# Mutating a minibinder against a Corynebacterium lipoprotein

The target is an LppP/LprE family lipoprotein from Corynebacterium.

Target sequence: MFTPRAFAGAALLCLPLIACSSPEEVQASPVAEVCGVGNAQAAVNANIAQVPQWNGHNWKVVDSSHFDPCAELSWQTISIEGGTASSPHHIMLFHKGQYLGTATAGPYGFFPSIEQVNGNEISVTYHWPQAGDANAAPTGKTHAGFRWDDAQQKVIMNGDVPPKA

Starting binder: MSKEEMKKEVSKEFGGSKYMPYFLYFMNKMESNKEKKMFYDFMMKYKDDDKAMEEMMEKMEKKFQ

Here is the predicted structure of the unmutated complex.
């Protein structure tokens, strides 16, 4: 009486491989984009909803050109939908294409100036308005660095964050 | 000249200029390489003219409003 139901069970053993295989999730993708074939737009789209809203505003990517799934540290810059040049910005950080979170807990106004120092480190200059500044010409500057630390498996910040906008 | 090359040249020439945030903002909103180059050329030509720079940034902001 008990018989060929065994290969129904064997076929279901392949399901764990399917369930464990999620290199490109349908929705939010915690899986790293692959070096050499990774897609900057896919990586930000999969993760941008994880960034907490600022005053009920949604985020959008404003610069995805620095995503590099081959790099120990790379980034994409986001700002609010319907914003201006001085609106809040966040920096989304990636390690070998895997999203790590934003560089800072909260966003800061104005587009930050960001440079790759080396494969695992970026230098960020935040810009902020001092009294009397023209809107297009914020003179305040605050410097921070963010480095991927392979031993701790996390980003290490040095320097400072700007005053709250 | 690519967008990234233009960004590097402005960063070098302006050295953390107060206009860098608006420059970066517009360079990332523009789609036309011709427009990017015209804006870059303006930045390099008028880097020491605050009135011209502020007027251009206001014009650009209205354009992308």
């Amino acid at each position: 009486m008990f018989t060929p139901r065994a290969f129904a069970g064997a076929a279901l053993l392949c399901l764990p491989l399917i369930a464990c295989s999620s290199p490109e999730e349908v929705q939010a993708s915690p899986v790293a984009e692959v070096c050499g074939v990774g897609n900057a737009q896919a990586a930000v789209n999969a993760n941008i909803a994880q960034v907490p809203q600022w005053n009920g505003h949604n985020w959008k990517v404003v610069d995805s050109s620095h995503f590099d799934p081959c790099a120990e540290l790379s980034w994409q810059t986001i700002s609010i939908e319907g914003g201006t040049a001085s609106s809040p910005h966040h920096i989304m950080l990636f390690h070998k294409g895997q999203y790590l979170g934003t560089a800072t807990a909260g966003p800061y106004g104005f587009f930050p100036s960001i440079e790759q120092v080396n494969g695992n480190e970026i230098s960020v200059t935040y810009h902020w308005p001092q009294a009397g500044d023209a809107n297009a010409a914020p003179t305040g500057k605050t410097h921070a660095g963010f480095r991927w630390d392979d031993a701790q498996q996390k980003v290490i910040m040095n320097g400072d964050v700007p005053p709250k906008a | 000249m690519s967008k990234e090359e233009m960004k590097k040249e402005v960063s070098k020439e302006f050295g953390g200029s107060k206009y860098m945030p608006y420059f970066l903002y517009f360079m990332n909103k523009m789609e036309s390489n011709k427009e990017k180059k015209m804006f870059y050329d303006f930045m390099m030509k008028y880097k020491d003219d605050d009135k011209a720079m502020e007027e251009m940034m206001e014009k650009m902001e209205k354009k992308f409003q």

The structures and binding effects described here, however plausible, are computed predictions rather than measurements.

## p.Gly16Met

Gly16, in a binder loop, hydrogen-bonds through its backbone to target Lys141. Does p.Gly16Met reduce predicted affinity? Yes, it reduces it. The variant has no reliable bound structure, so the cause is uncertain, but greasy methionine may be a poor match for this polar patch.

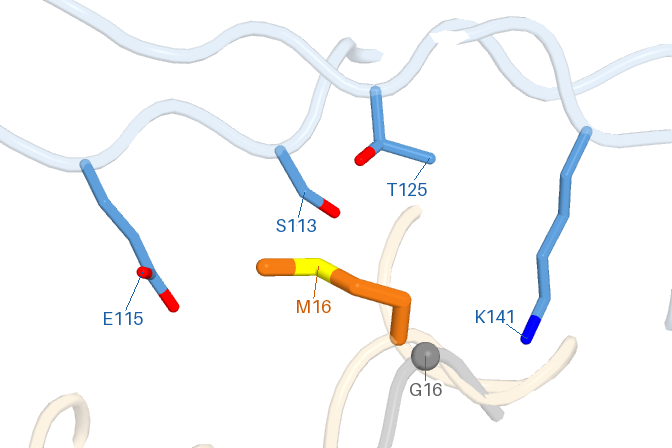
p.Gly16Met, with the old residue in gray, the new in orange, and target Ser113, Glu115, Thr125 and Lys141 in blue. In every panel, a dashed line is a polar contact in that particular model; only those that persist from model to model count as bonds in the text.

## p.Lys18Met/p.Glu61Ser

The binder's loop residue Lys18 rests against target Ala137 and Thr139, while Glu61, in its fourth helix, grazes target Thr84 and Asn135. Is p.Lys18Met/p.Glu61Ser an upgrade? No, it is predicted to be a large downgrade. Both mutations remove a charge, but the complex is too uncertain to interpret, and neither can be blamed alone.

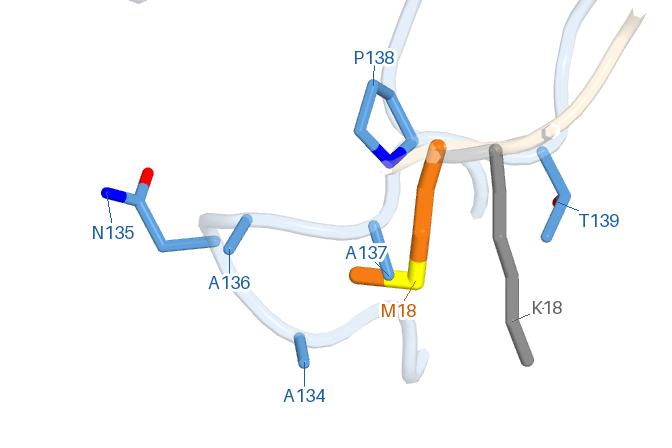
p.Lys18Met, overlaid on the earlier design's pose, beside target Ala137, Pro138 and Thr139.

## p.Tyr19Ile/p.Pro21Phe

Early in the binder's second helix, Tyr19 contacts target Ala137, and Pro21 meets target Phe110 and His127. Does p.Tyr19Ile/p.Pro21Phe bring stronger predicted binding than the start? No, modelled binding weakens sharply. No dependable placement emerges. Phenylalanine may be too large for proline's site, though the isoleucine could also contribute.

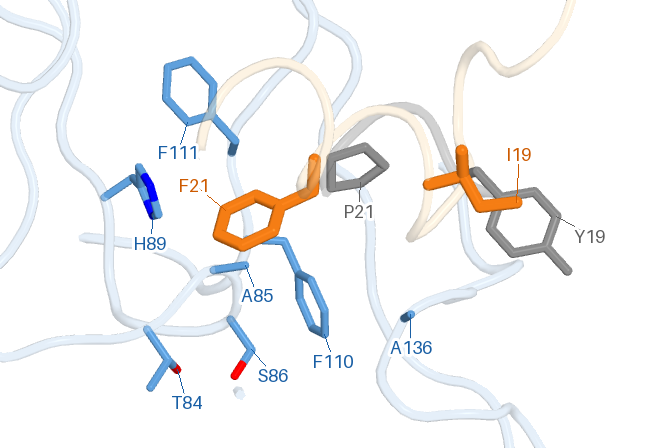
p.Tyr19Ile/p.Pro21Phe, superimposed on the earlier pose, near target Ala85, Phe110, Phe111 and Ala136.

## p.Leu24Tyr

Leu24, in the binder's second helix, lies against target Phe111 and Ser113. Would p.Leu24Tyr be a step backward? No, it is a predicted step forward, and the mutation is kept.

Tyr24 contacts target Phe111, suggesting that an aromatic partner suits that ring. Elsewhere, binder Asn28 trades contact with target Asp63 for a hydrogen bond to the target's Val62 backbone, and binder Glu61 settles against target Asn135. Binder Ser11 and Glu54 let go of target Glu115 and Ala134, respectively, so the effect may not be purely local.

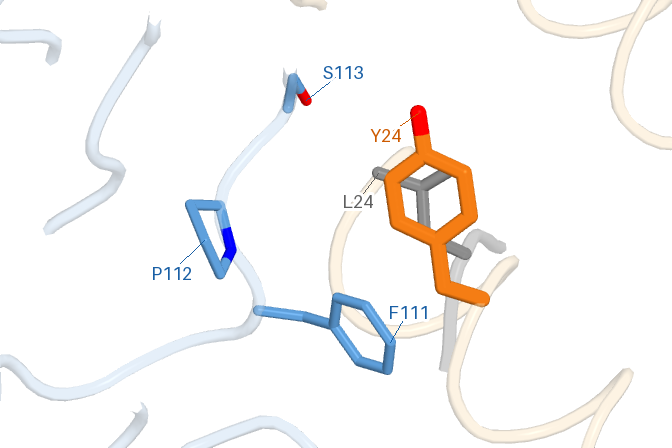
p.Leu24Tyr beside target Phe111, Pro112 and Ser113.

## p.Gly16Glu/p.Tyr22Ala

Consider p.Gly16Glu/p.Tyr22Ala. Binder Gly16 offers only its backbone bond to target Lys141, whereas Tyr22, in the second helix, covers target Ala85, Phe110, Asn135 and Ala136 and hydrogen-bonds to Asn135. Does the pair raise, lower or preserve predicted binding? It raises it greatly, and both mutations carry forward.

Glu16 keeps the backbone bond, leans on target Thr125, and hydrogen-bonds to target Thr125 and His143. Ala22 touches only target Ala136. Glutamate's carboxylate plausibly suits its polar neighbors, and alanine may relieve crowding, but their contributions cannot be separated.

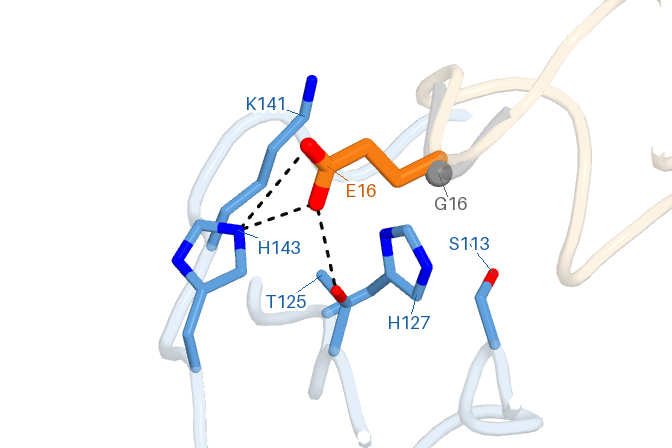
p.Gly16Glu among target Thr125, His127, Lys141 and His143.

## p.Ala22Thr

Binder Ala22 now sits against target Ala136. Does p.Ala22Thr give better predicted affinity than the best design so far? No, far poorer. Threonine keeps the contact and adds a hydrogen bond to that residue's backbone, while binder Asn28 gains packing against target Val62. These gains do not explain the loss, though a beta-branched residue generally suits a helix less well than alanine.

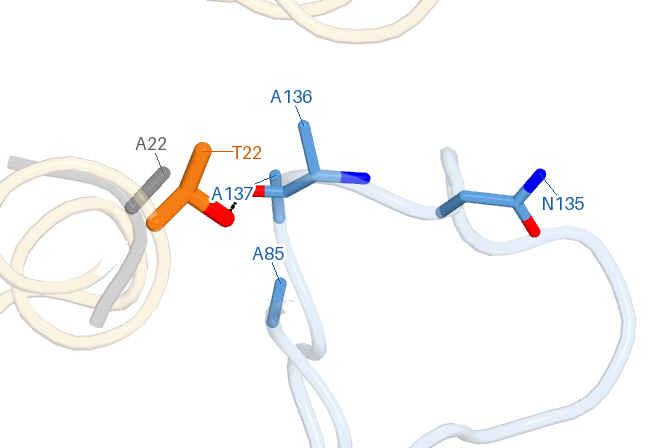
p.Ala22Thr near target Ala85, Asn135, Ala136 and Ala137.

## p.Glu16Trp

Binder Glu16 hydrogen-bonds to target Thr125, His143 and Lys141. Does p.Glu16Trp reduce computed affinity? Yes, severely. The binder can no longer be placed with confidence. Tryptophan replaces the carboxylate with a bulky ring system, and together with the methionine result this suggests that large hydrophobic residues are unwelcome here.

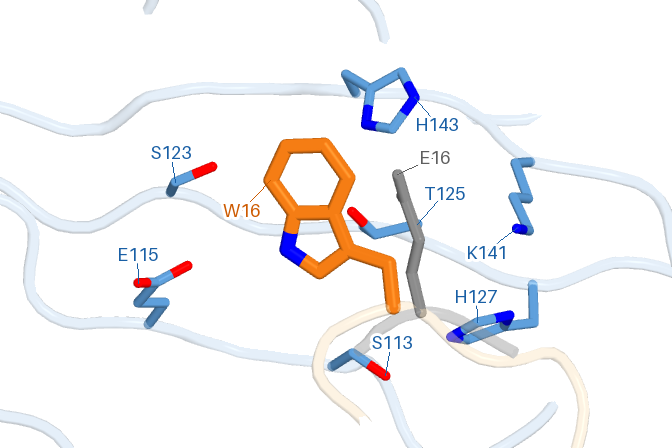
p.Glu16Trp with target Thr125, His127, Lys141 and His143.

## p.Lys18His/p.Tyr25Gly

Binder Lys18 contacts target Ala137 and Thr139. Tyr25, in the binder's second helix, lies over target Thr84 and Ala85 and hydrogen-bonds to the backbone of target Gly83. Is p.Lys18His/p.Tyr25Gly an upgrade? No, the prediction is a steep downgrade.

His18 retains lysine's partners, but Gly25 merely brushes target Phe111. Binder Glu4 also loses its hydrogen bond to target Ser65, and binder Lys7 its salt bridge to target Asp63. Exchanging a ring for helix-loosening glycine is a plausible cause, although it is not tested alone.

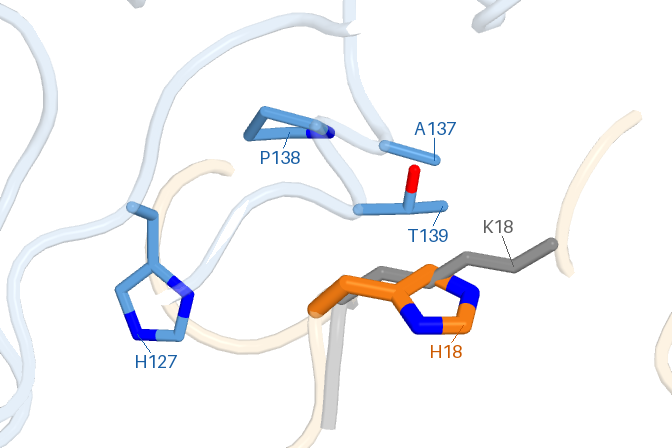
p.Lys18His beside target His127, Ala137, Pro138 and Thr139.

## p.Ser17Arg

Ser17, in the binder loop, hardly reaches target His127. Does p.Ser17Arg bring stronger modelled binding? No, it is predicted to be much weaker. Arginine only skims target His127 and Lys141, and binder Glu16 loses its hydrogen bond to target His143. A long, positive side chain may disturb the loop or be repelled by that lysine.

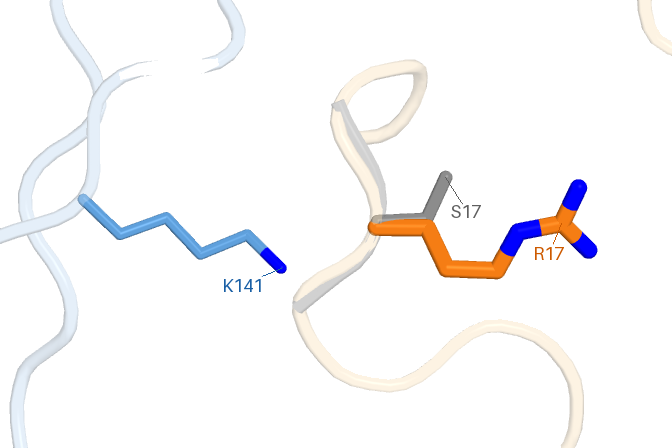
p.Ser17Arg next to target Lys141.

## p.Pro21Glu

Binder Pro21 nestles among target Phe110, Phe111 and His127. Would p.Pro21Glu be a step backward? Yes, predicted binding worsens greatly. There is no trustworthy structure to inspect, but burying a charge among these rings is probably costly.

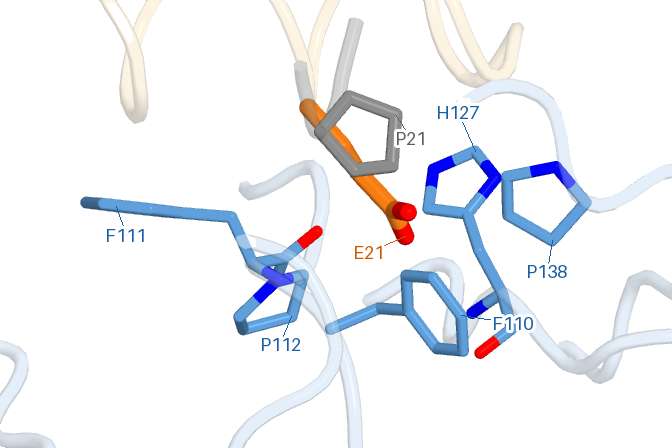
p.Pro21Glu, overlaid on the earlier pose, among target Phe110, Phe111 and His127.

## p.Glu61Arg

Consider p.Glu61Arg, at a binder position only lightly touching target Asn135 and Ala136. Does it raise, lower or preserve expected binding? It lowers it substantially. No convincing complex results, and the faint original contacts do not explain why. Reversing the charge might upset the binder's own helices.

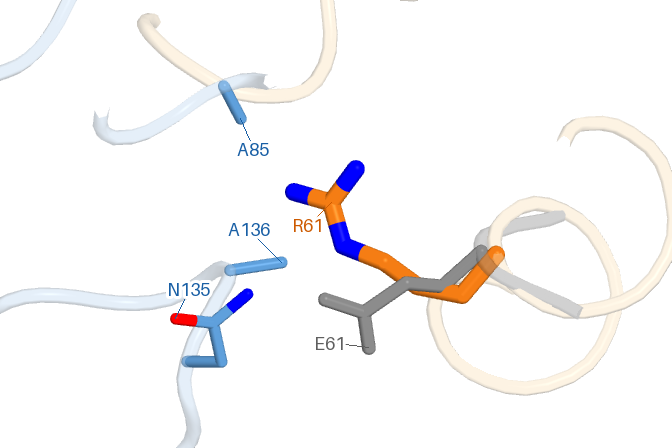
p.Glu61Arg, superimposed on the earlier pose, near target Ala85, Asn135 and Ala136.

## p.Asn28Met

Asn28, in the binder's second helix, hydrogen-bonds to the backbone of target Val62. Does p.Asn28Met give better computed affinity? No, much poorer. Methionine rests against Val62 without that bond, and binder Glu16 loses its bond to target His143. This stretch of target backbone seems to prefer a polar partner.

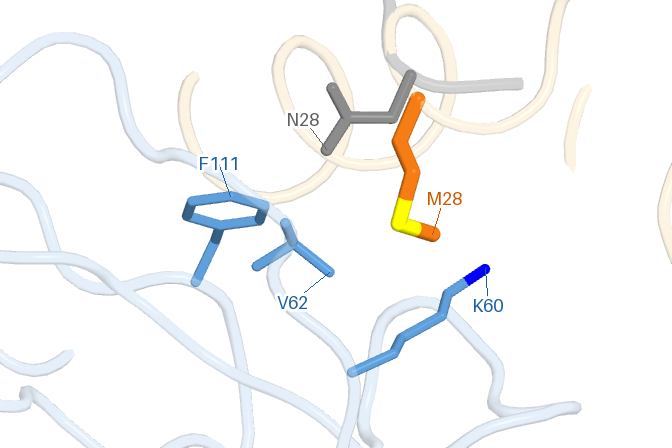
p.Asn28Met beside target Lys60, Val62 and Phe111.

## p.Tyr19Phe

Binder Tyr19 leans on target Ala137. Does p.Tyr19Phe reduce predicted affinity? No, it raises it, making this the best design so far. Phe19 keeps the same contact, and binder Glu54, in the fourth helix, regains target Ala134. The hydroxyl appears dispensable, and a plain ring may better suit alanine's nonpolar surface.

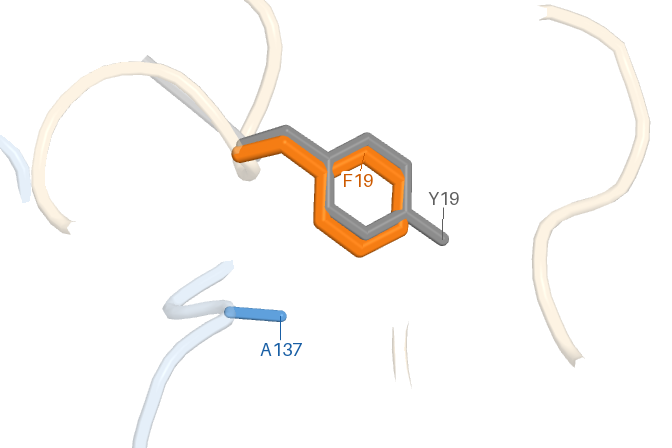
p.Tyr19Phe next to target Ala137.

## p.Tyr25Trp

Binder Tyr25 covers target Thr84 and Ala85 while hydrogen-bonding to the target's Gly83 backbone. Is p.Tyr25Trp an upgrade? No, a predicted downgrade. Tryptophan spreads across target Gly83, Thr84, Ala85 and His89 but lacks the hydrogen bond. Broader packing apparently cannot replace a well-placed hydroxyl.

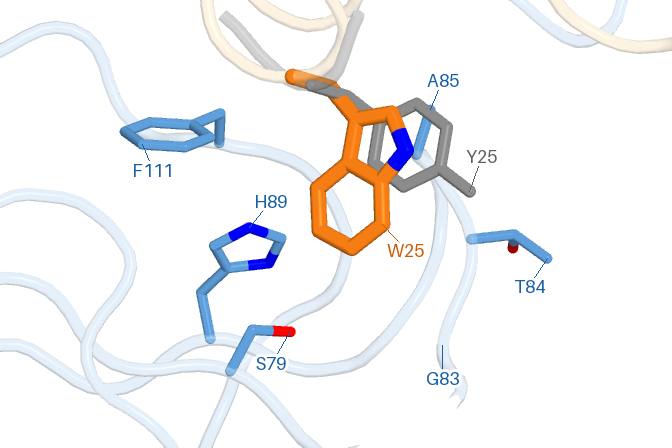
p.Tyr25Trp with target Gly83, Thr84, Ala85 and His89.

## p.Ser17Tyr/p.Tyr24Asn

Binder Ser17 grazes target His127, and binder Tyr24 meets target Phe111. Does p.Ser17Tyr/p.Tyr24Asn bring stronger predicted binding? No, computed binding weakens considerably.

Tyr17 finds no lasting partner, Asn24 still touches target Phe111, and binder Glu16 loses its backbone bond to target Lys141. New contacts from binder Tyr25, Phe26 and Asn28 do not compensate. A distorted loop, the lost aromatic pairing, or both could be responsible.

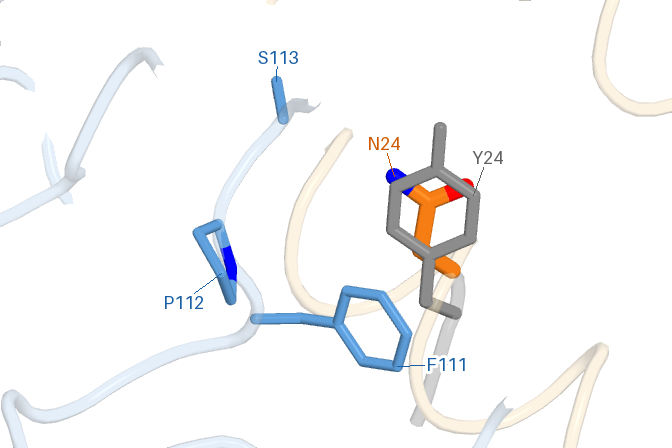
p.Tyr24Asn beside target Phe111, Pro112 and Ser113.

## p.Pro21Val

Binder Pro21 fits against target Phe110, Phe111 and His127. Would p.Pro21Val be a step backward? Yes, a long one in the predictions. Valine gives up target Phe111 and picks up target Ala136 and Pro138. Among other shifts, binder Ala22 gains a backbone bond to target Ala136, while binder Glu4 and Tyr25 lose their hydrogen bonds. Even a small hydrophobic replacement seems to reseat the binder.

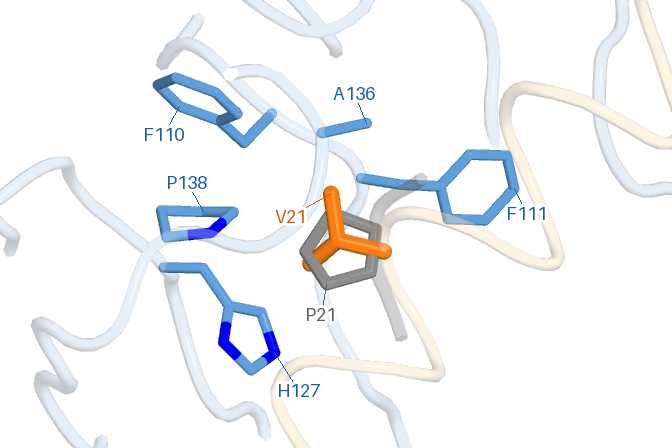
p.Pro21Val among target Phe110, Phe111, His127, Ala136 and Pro138.

## p.Pro21Glu alongside Phe19

Consider p.Pro21Glu again, now in the binder carrying Phe19, where proline touches the same target rings. Does it raise, lower or preserve predicted binding? It lowers it drastically. The bound arrangement is again unresolved, consistent with a site that tolerates charge poorly.

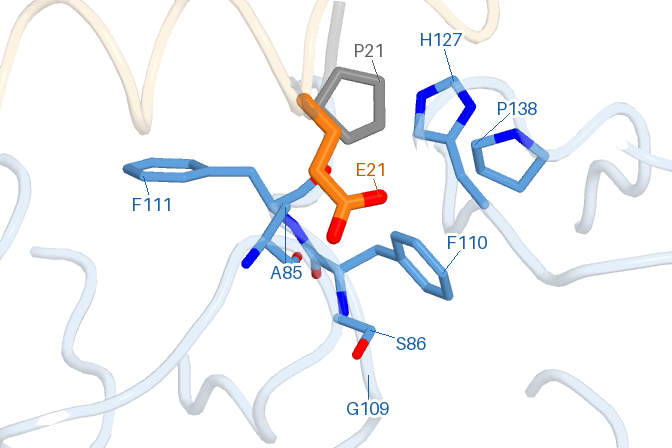
p.Pro21Glu, laid over the earlier pose, near target Phe110, Phe111, His127 and Pro138.

## p.Pro21Leu

Leucine keeps binder position 21 nonpolar where proline meets target Phe110, Phe111 and His127. Does p.Pro21Leu give better modelled affinity? No, far poorer. Its contacts cannot be assigned reliably, but hydrophobicity alone appears insufficient without proline's compact shape.

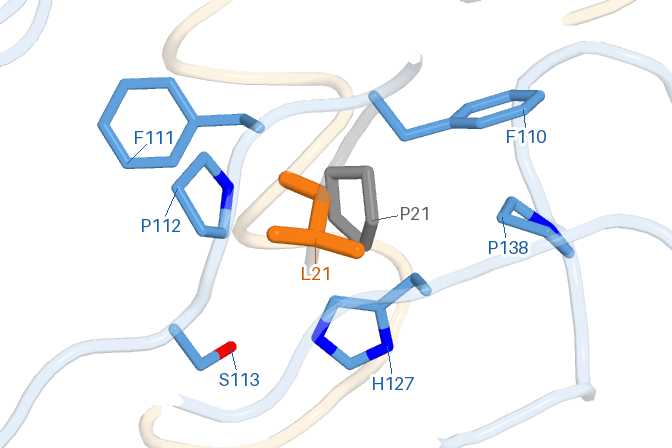
p.Pro21Leu with target Phe110, Phe111, Pro112 and His127.

## p.Pro21Ile

Isoleucine offers a beta-branched side chain to the target rings that surround binder Pro21. Does p.Pro21Ile reduce expected affinity? Yes, by a wide margin, and no clear binding mode emerges. Proline probably provides both a close fit and a constrained backbone near the helix start, a combination that none of the tested replacements offers.

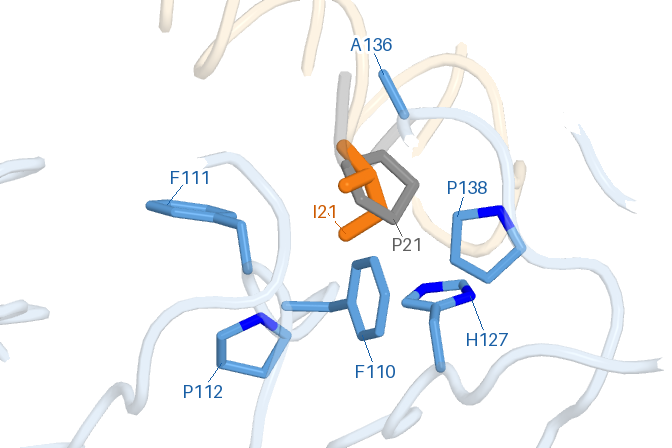
p.Pro21Ile near target Phe110, Phe111, His127 and Ala136.

## What this target wants from a binder

The best design overall is p.Gly16Glu/p.Tyr19Phe/p.Tyr22Ala/p.Leu24Tyr. It has a confidently modelled interface and is predicted to bind far better than the start.

Final binder: MSKEEMKKEVSKEFGESKFMPAFYYFMNKMESNKEKKMFYDFMMKYKDDDKAMEEMMEKMEKKFQ

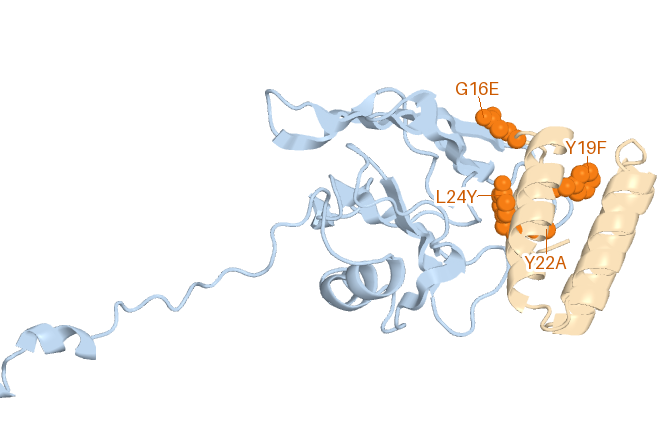
The final complex, with the target in pale blue, the binder in pale orange, and side chains that differ from the start as orange spheres.

The predictions favor a snug, largely nonpolar center on the binder's second helix. Pro21 fits target Phe110, Phe111 and His127, flanked by aromatic Phe19 on target Ala137 and Tyr24 on target Phe111. At binder position 22, alanine is favored over threonine against target Ala136.

Around that center, they favor well-placed polar groups. Binder Glu16, which arrives together with Ala22, hydrogen-bonds to target Thr125 and, through its backbone, to target Lys141. In the final model it simply rests against target His143, so that hydrogen bond may be optional. Binder Tyr25 and Asn28 bond to the target backbone at Gly83 and Val62, while binder Glu4 and Lys7 engage target Ser65 and Asp63.

The predictions argue against replacing binder Pro21, placing large hydrophobic residues at position 16, introducing arginine at 17 or 61, or trading the hydrogen bonds at 25 and 28 for extra packing.